# Mutations of a minibinder against a Flavobacteriaceae Arm DNA-binding domain

The binder covered a mostly helical surface of an Arm DNA-binding domain-containing protein from Flavobacteriaceae. This surface combined leucine and aromatic side chains with acidic residues, a basic strand and a neighboring loop. The 85-residue minibinder faced it mainly through helices 1 and 3.

Target sequence: MKTTQTFSVLFWLKQSSIKNGKAPLYARITVNGKRAELSLKRKVLVSEWDSNKSRLKGLGDEAKLLNEFLKQISADLFGVYQNLKRDGKLITSSIIKSRYLGEDDSRHALTDIIDYHNIHMKSR

Starting binder sequence: EDILDILFDDFYEALRQFRRDLRRGRSRRSAERRFRRRLRRVRRRFERRLAADGDLSRSERRFYRRNFRTLRRFAIRRMKELAAQ

All structures and rankings here came from computation, and none reflects a measured affinity. A script chose the binder mutations, and each candidate was compared with the baseline, the best design up to that point.

## 1. Leu4Lys

Binder Leu4, in helix 1, lay against target Lys41 and Phe69. With lysine in its place, the candidate underperformed in silico by a wide margin. Lys4 still touched target Lys41 but no longer Phe69. Trading a hydrophobic contact for a positive charge beside a basic stretch was probably unfavorable.

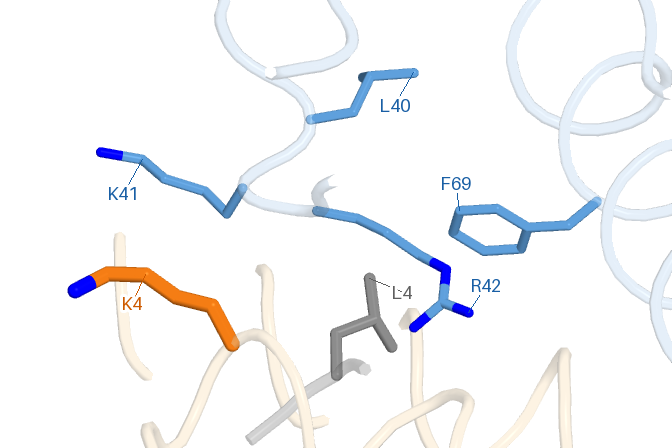
Leu4Lys near target Lys41 and Phe69, with the old side chain gray, the new one orange and target residues blue. Each close-up shows one of several predicted models, with close polar atoms joined by dashes; the text counts only contacts that most of the models share.

## 2. Asp5Gly, Glu60Asp and Arg66Leu

Binder Asp5 formed salt bridges with target Arg42 and Lys43, and Glu60 formed one with target Lys41. Binder Arg66 hydrogen-bonded to the backbone of target Tyr100. The candidate ranked far lower. Asp60 kept its salt bridge, but Gly5 only grazed target Arg42, and Leu66 touched Tyr100 without the hydrogen bond. Either polar loss could have contributed, as could glycine's tendency to loosen helices.

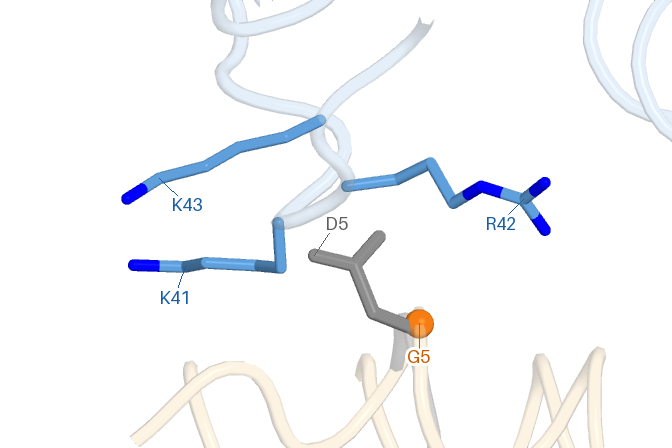
Asp5Gly beside target Lys41, Arg42 and Lys43.

## 3. Phe8Tyr and Arg78Leu

Binder Phe8 nestled among target Arg42, Leu65, Leu66 and Phe69, while binder Arg78 paired with target Asp61 and lay near Lys64. Together, the mutations ranked far below the baseline. Tyr8 lost both target leucines, and Leu78 touched target Lys64 and Leu65 but could form no salt bridge. A hydroxyl in a hydrophobic patch and the missing charge pair were both plausible causes.

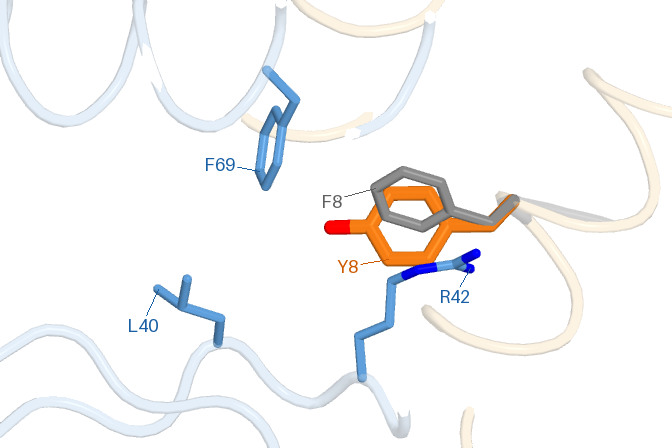
Phe8Tyr near target Leu40, Arg42 and Phe69, with the old binder laid onto the new pose.

## 4. Leu82Phe

Near the end of helix 3, binder Leu82 only brushed target Asp61. Phenylalanine here underperformed heavily in silico. It made no stable target contact, while binder Leu4 and Leu15 lost their respective contacts with target Phe69 and Leu65. The larger ring may have disturbed the binder's helix packing, though local contacts did not explain the drop.

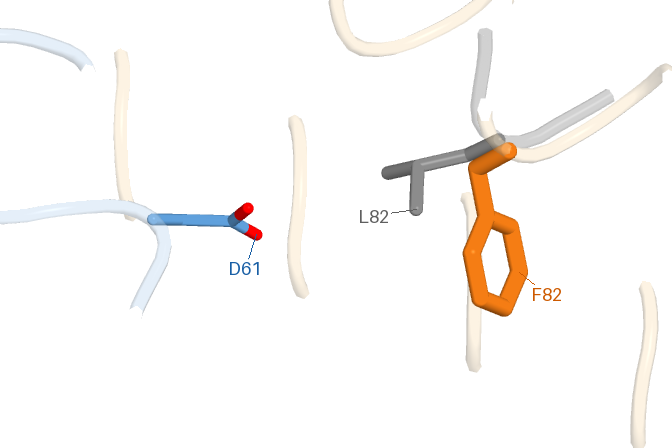
Leu82Phe with target Asp61.

## 5. Arg19Gln, Glu60Asp and Phe74Trp

Binder Arg19 and Glu60 formed salt bridges with target Asp61 and Lys41, respectively, and binder Phe74 rested on target Glu68, Phe69 and Gln72. A much lower rank followed. Asp60 again kept its pairing, but Gln19 lost steady contact, and Trp74 touched target Leu65 and Glu68 instead of reaching Phe69. Lost charge pairing or excess bulk could have been responsible.

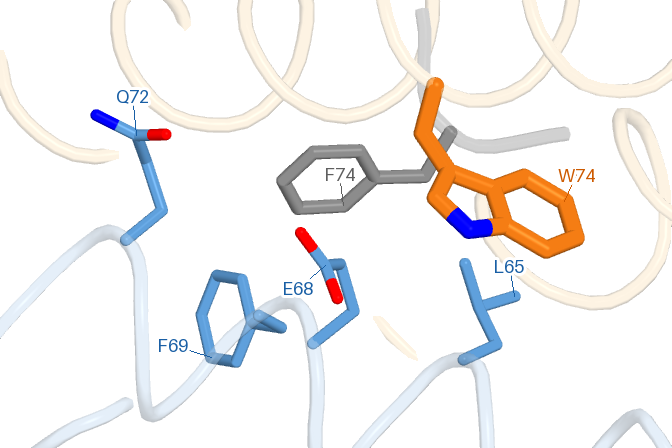
Phe74Trp among target Leu65, Glu68, Phe69 and Gln72.

## 6. Glu60Gly

Binder Glu60, early in helix 3, paired with target Lys41. The glycine candidate ranked lower. Gly60 had no lasting target contact, and binder Phe63 also lost touch with Lys41. The cost probably reflected the missing acid, a more flexible helix, or both.

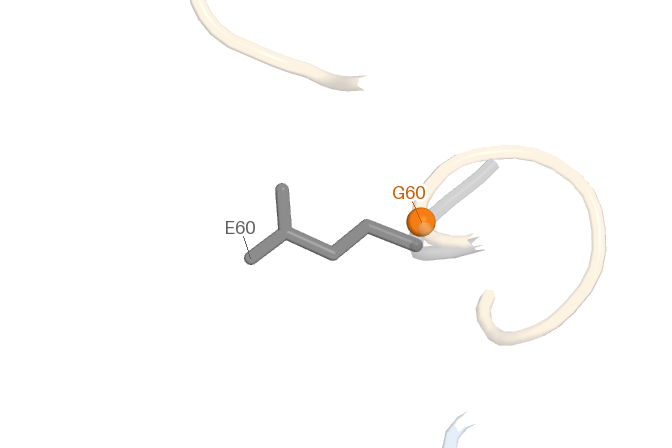
Glu60Gly, with the old binder laid onto the new pose.

## 7. Phe11Trp, Arg66Leu and Arg73Tyr

Binder Phe11 lightly touched target Leu65, while binder Arg66 and Arg73 hydrogen-bonded to the target's Tyr100 backbone and Gln72, respectively. This combination underperformed severely in silico. The complex could not be modelled reliably, leaving new contacts unknown. Arg66Leu had now appeared in two steep declines, but never alone.

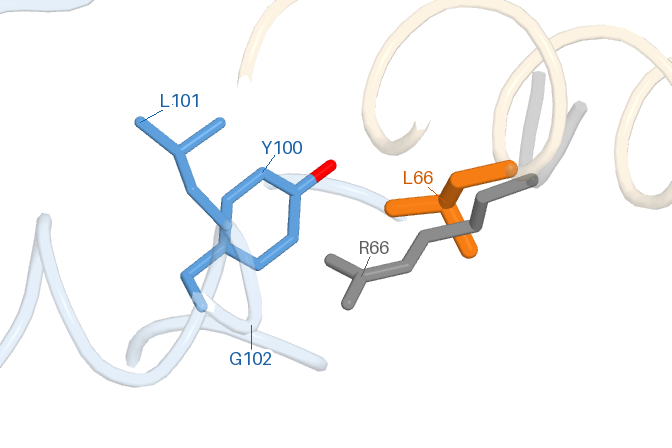
Arg66Leu near target Tyr100, Leu101 and Gly102, with the variant laid onto the earlier design's pose.

## 8. Tyr12Leu, Leu15Phe and Leu82Ile

In helix 1, binder Tyr12 contacted target Asp61 and Glu62, and Leu15 contacted target Asp61 and Leu65. Binder Leu82 skimmed target Asp61. The candidate outperformed the starting design in silico, and all three mutations entered the baseline.

Leu12 and Ile82 kept their predecessors' contacts, while Phe15 retained only target Asp61. Binder Leu71 gained target Leu65, as it had in several lower-ranked candidates, and binder Asp2 and Glu60 lost their salt bridges. Redistributing bulk may have improved the fit, but the contacts offered no clear explanation.

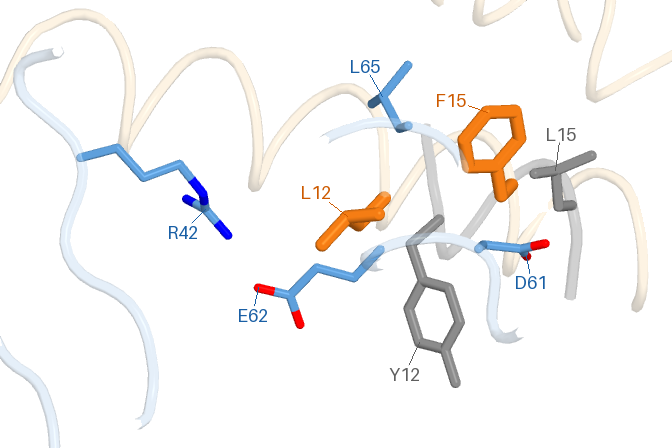
Tyr12Leu and Leu15Phe near target Asp61, Glu62 and Leu65.

## 9. Arg58Lys

Binder Arg58, in helix 3, had no persistent target contact. Lysine left the ranking essentially unchanged and was not kept. It also made no steady contact, as might be expected of a conservative swap outside the interface.

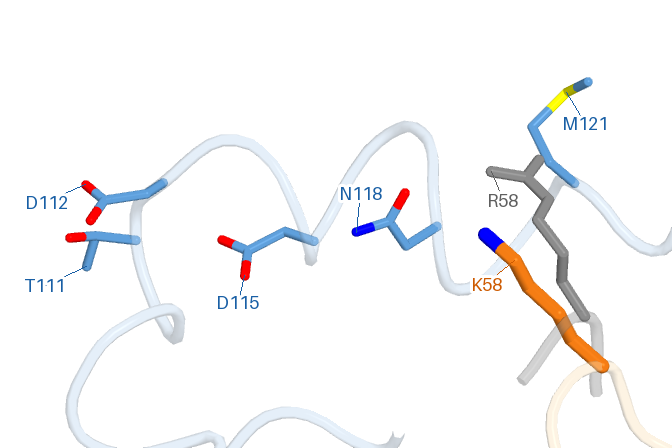
Arg58Lys with target Thr111, Asp112 and Asp115.

## 10. Phe15Ala and Ser59Arg

Binder Phe15 leaned on target Asp61, and binder Ser59 on target Glu103. The pair underperformed the baseline in silico. Ala15 hardly reached Asp61, and Arg59 only grazed target Gly102, Glu103 and Asp104, forming no salt bridge despite the nearby acids. Reduced packing at either site could have accounted for the decline.

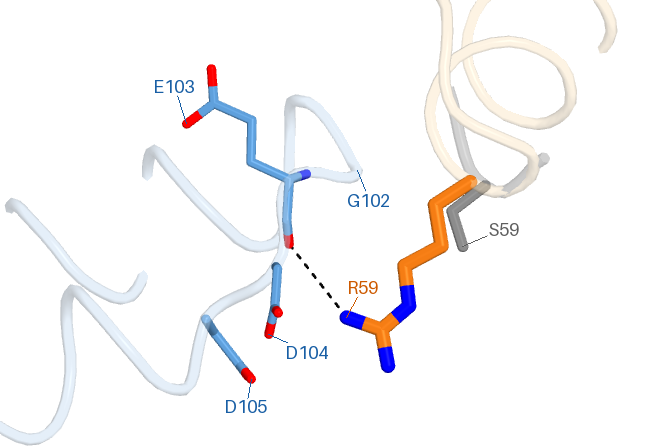
Ser59Arg along target Gly102 to Asp105, with the old binder laid onto the new pose.

## 11. Arg19Trp

Binder Arg19, in helix 1, formed a salt bridge with target Asp61. Tryptophan ranked far lower, and no dependable binding arrangement was predicted. This isolated change suggested that the arginine mattered, probably for its charge, consistent with the earlier candidate carrying Gln19. Tryptophan's bulk may have added to the cost.

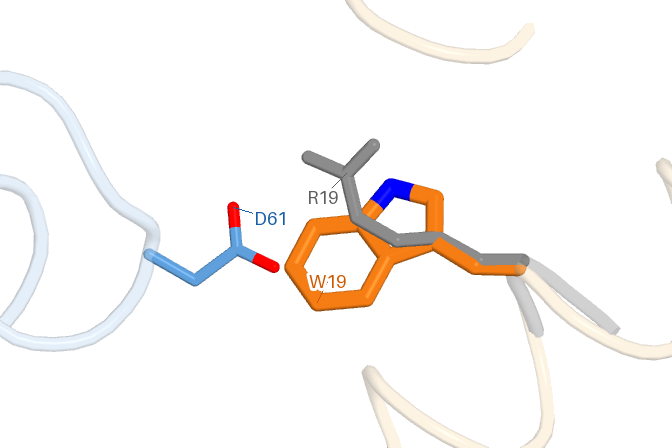
Arg19Trp near target Asp61, with the variant laid onto the earlier design's pose.

## 12. Arg26Phe and Phe74Leu

Binder Arg26 sat in a loop without steady target contact, whereas binder Phe74 touched target Glu68, Phe69 and Gln72. The candidate ranked higher, and both mutations were carried forward. Phe26 remained outside the interface, and Leu74 kept target Glu68 and Phe69 while releasing Gln72. A smaller side chain may have fitted better there, in keeping with the Trp74 candidate, but an indirect effect of Phe26 remained possible.

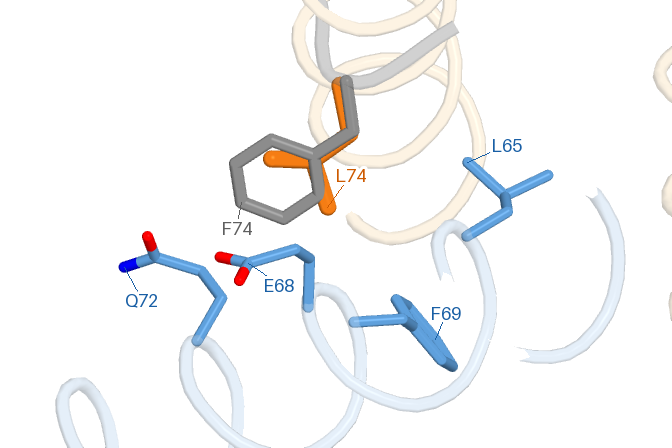
Phe74Leu among target Leu65, Glu68, Phe69 and Gln72.

## 13. Arg58Trp and Ser59Ile

Binder Arg58 lacked a regular target partner, while Ser59 touched and hydrogen-bonded to target Glu103. The candidate ranked about level with the baseline, which stayed in place. Trp58 reached target Ala109, and Ile59 touched Glu103 without the hydrogen bond. Binder Leu4 and Phe8 both lost target Phe69, so gains and losses may have cancelled.

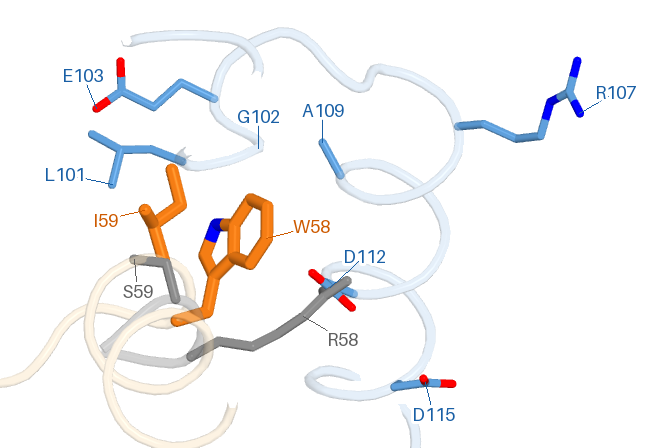
Ser59Ile and Arg58Trp near target Glu103, Arg107 and Ala109.

## 14. Asp55Glu

Binder Asp55 lay in a loop with no sustained target contact. Glutamate made no appreciable difference in silico and was not adopted. It too stayed off the target. Binder Asp2 regained its salt bridge with target Lys43, suggesting that this pairing counted for little.

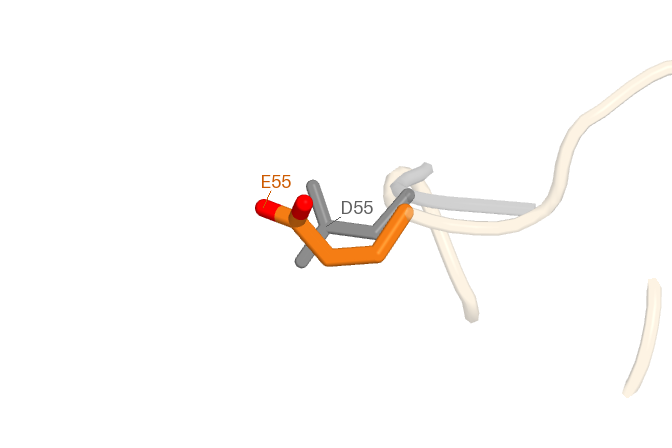
Asp55Glu in the binder.

## 15. Arg19Thr and Arg62Gln

Binder Arg19 paired with target Asp61, and binder Arg62 hydrogen-bonded to the backbone of target Gly102, close to the like-charged Arg107. In silico, the candidate underperformed sharply. Thr19 made no stable contact, and Gln62 scarcely touched Gly102. The result fitted the other replacements of Arg19, although the lost backbone hydrogen bond may also have mattered.

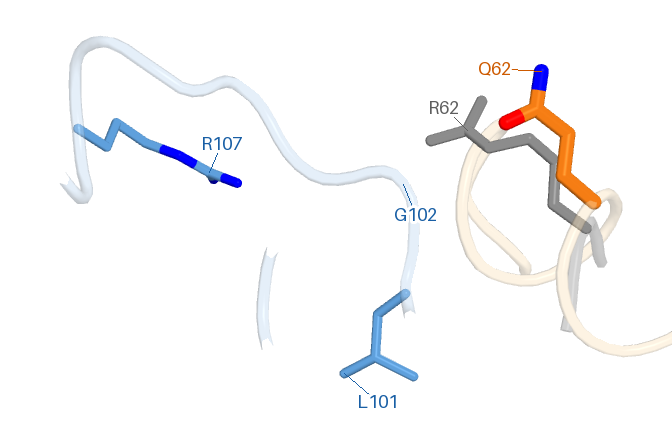
Arg62Gln near target Leu101, Gly102 and Arg107.

## 16. Arg77Glu

Binder Arg77, in helix 3, formed a salt bridge with target Glu68. After charge reversal, the candidate ranked much the same, and the baseline was retained. Glu77 had no consistent target contact. The original pair was probably exposed enough to water to contribute little.

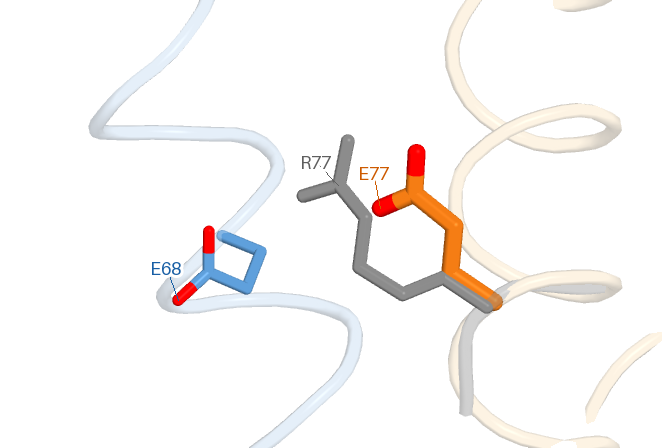
Arg77Glu with target Glu68.

## 17. Asn67Ser

Binder Asn67, midway along helix 3, lay against target Phe69. The serine candidate outperformed the baseline in silico and replaced it. Ser67 kept the contact, and binder Glu60 gained packing against target Lys41. A smaller polar group beside the aromatic ring may have let the helix settle more closely.

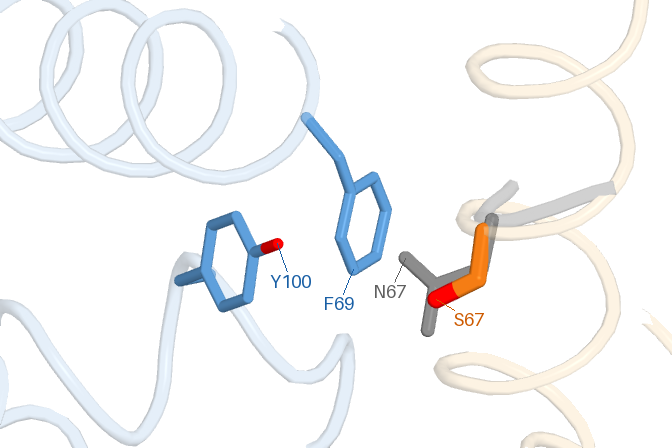
Asn67Ser near target Phe69 and Tyr100.

## The final design

Candidate 17 was the best overall, ranking far higher than the start, with a confidently predicted interface. It carried Tyr12Leu, Leu15Phe, Arg26Phe, Asn67Ser, Phe74Leu and Leu82Ile.

Final binder sequence: EDILDILFDDFLEAFRQFRRDLRRGFSRRSAERRFRRRLRRVRRRFERRLAADGDLSRSERRFYRRSFRTLRRLAIRRMKEIAAQ

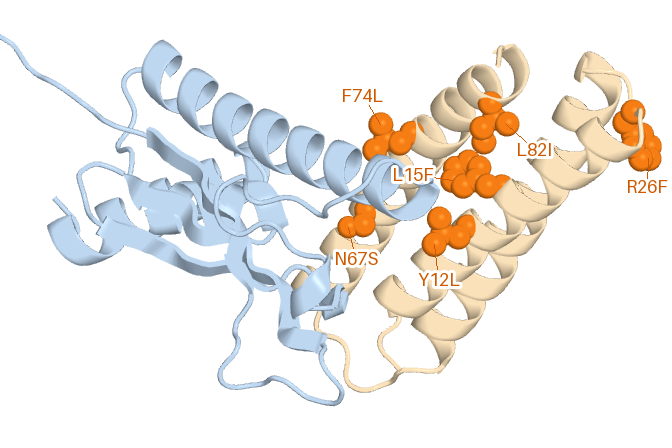
The final complex, with the target pale blue, the binder pale orange and side chains differing from the start as orange spheres.

## What the predictions favored

The predictions favored hydrophobic coverage of target Leu65, Leu66 and Phe69, supplied collectively by binder Leu4, Phe8, Phe11, Leu71 and Leu74. Binder Phe63, never mutated, covered target Leu40, Lys41, Tyr100 and Leu101. Beside target Phe69, serine was preferred to asparagine at binder position 67. Leu12, Phe15, Phe26, Leu74 and Ile82 were favored only in combinations.

Around this core, the modelled interface used complementary charges. Binder Arg19, facing target Asp61, had the strongest support, since every candidate replacing it ranked far lower. Binder Asp5 and Glu60 met target Arg42 and Lys41, while binder Arg62, Arg66 and Arg78 engaged target Asp105, the Tyr100 backbone and Asp61, respectively. Of these five, only Glu60 was tested alone.

Binder positions 55, 58 and 77 tolerated the changes tried. The predictions argued against lysine at binder position 4, glycine at 60, phenylalanine at 82 and, most consistently, giving up the arginine at 19.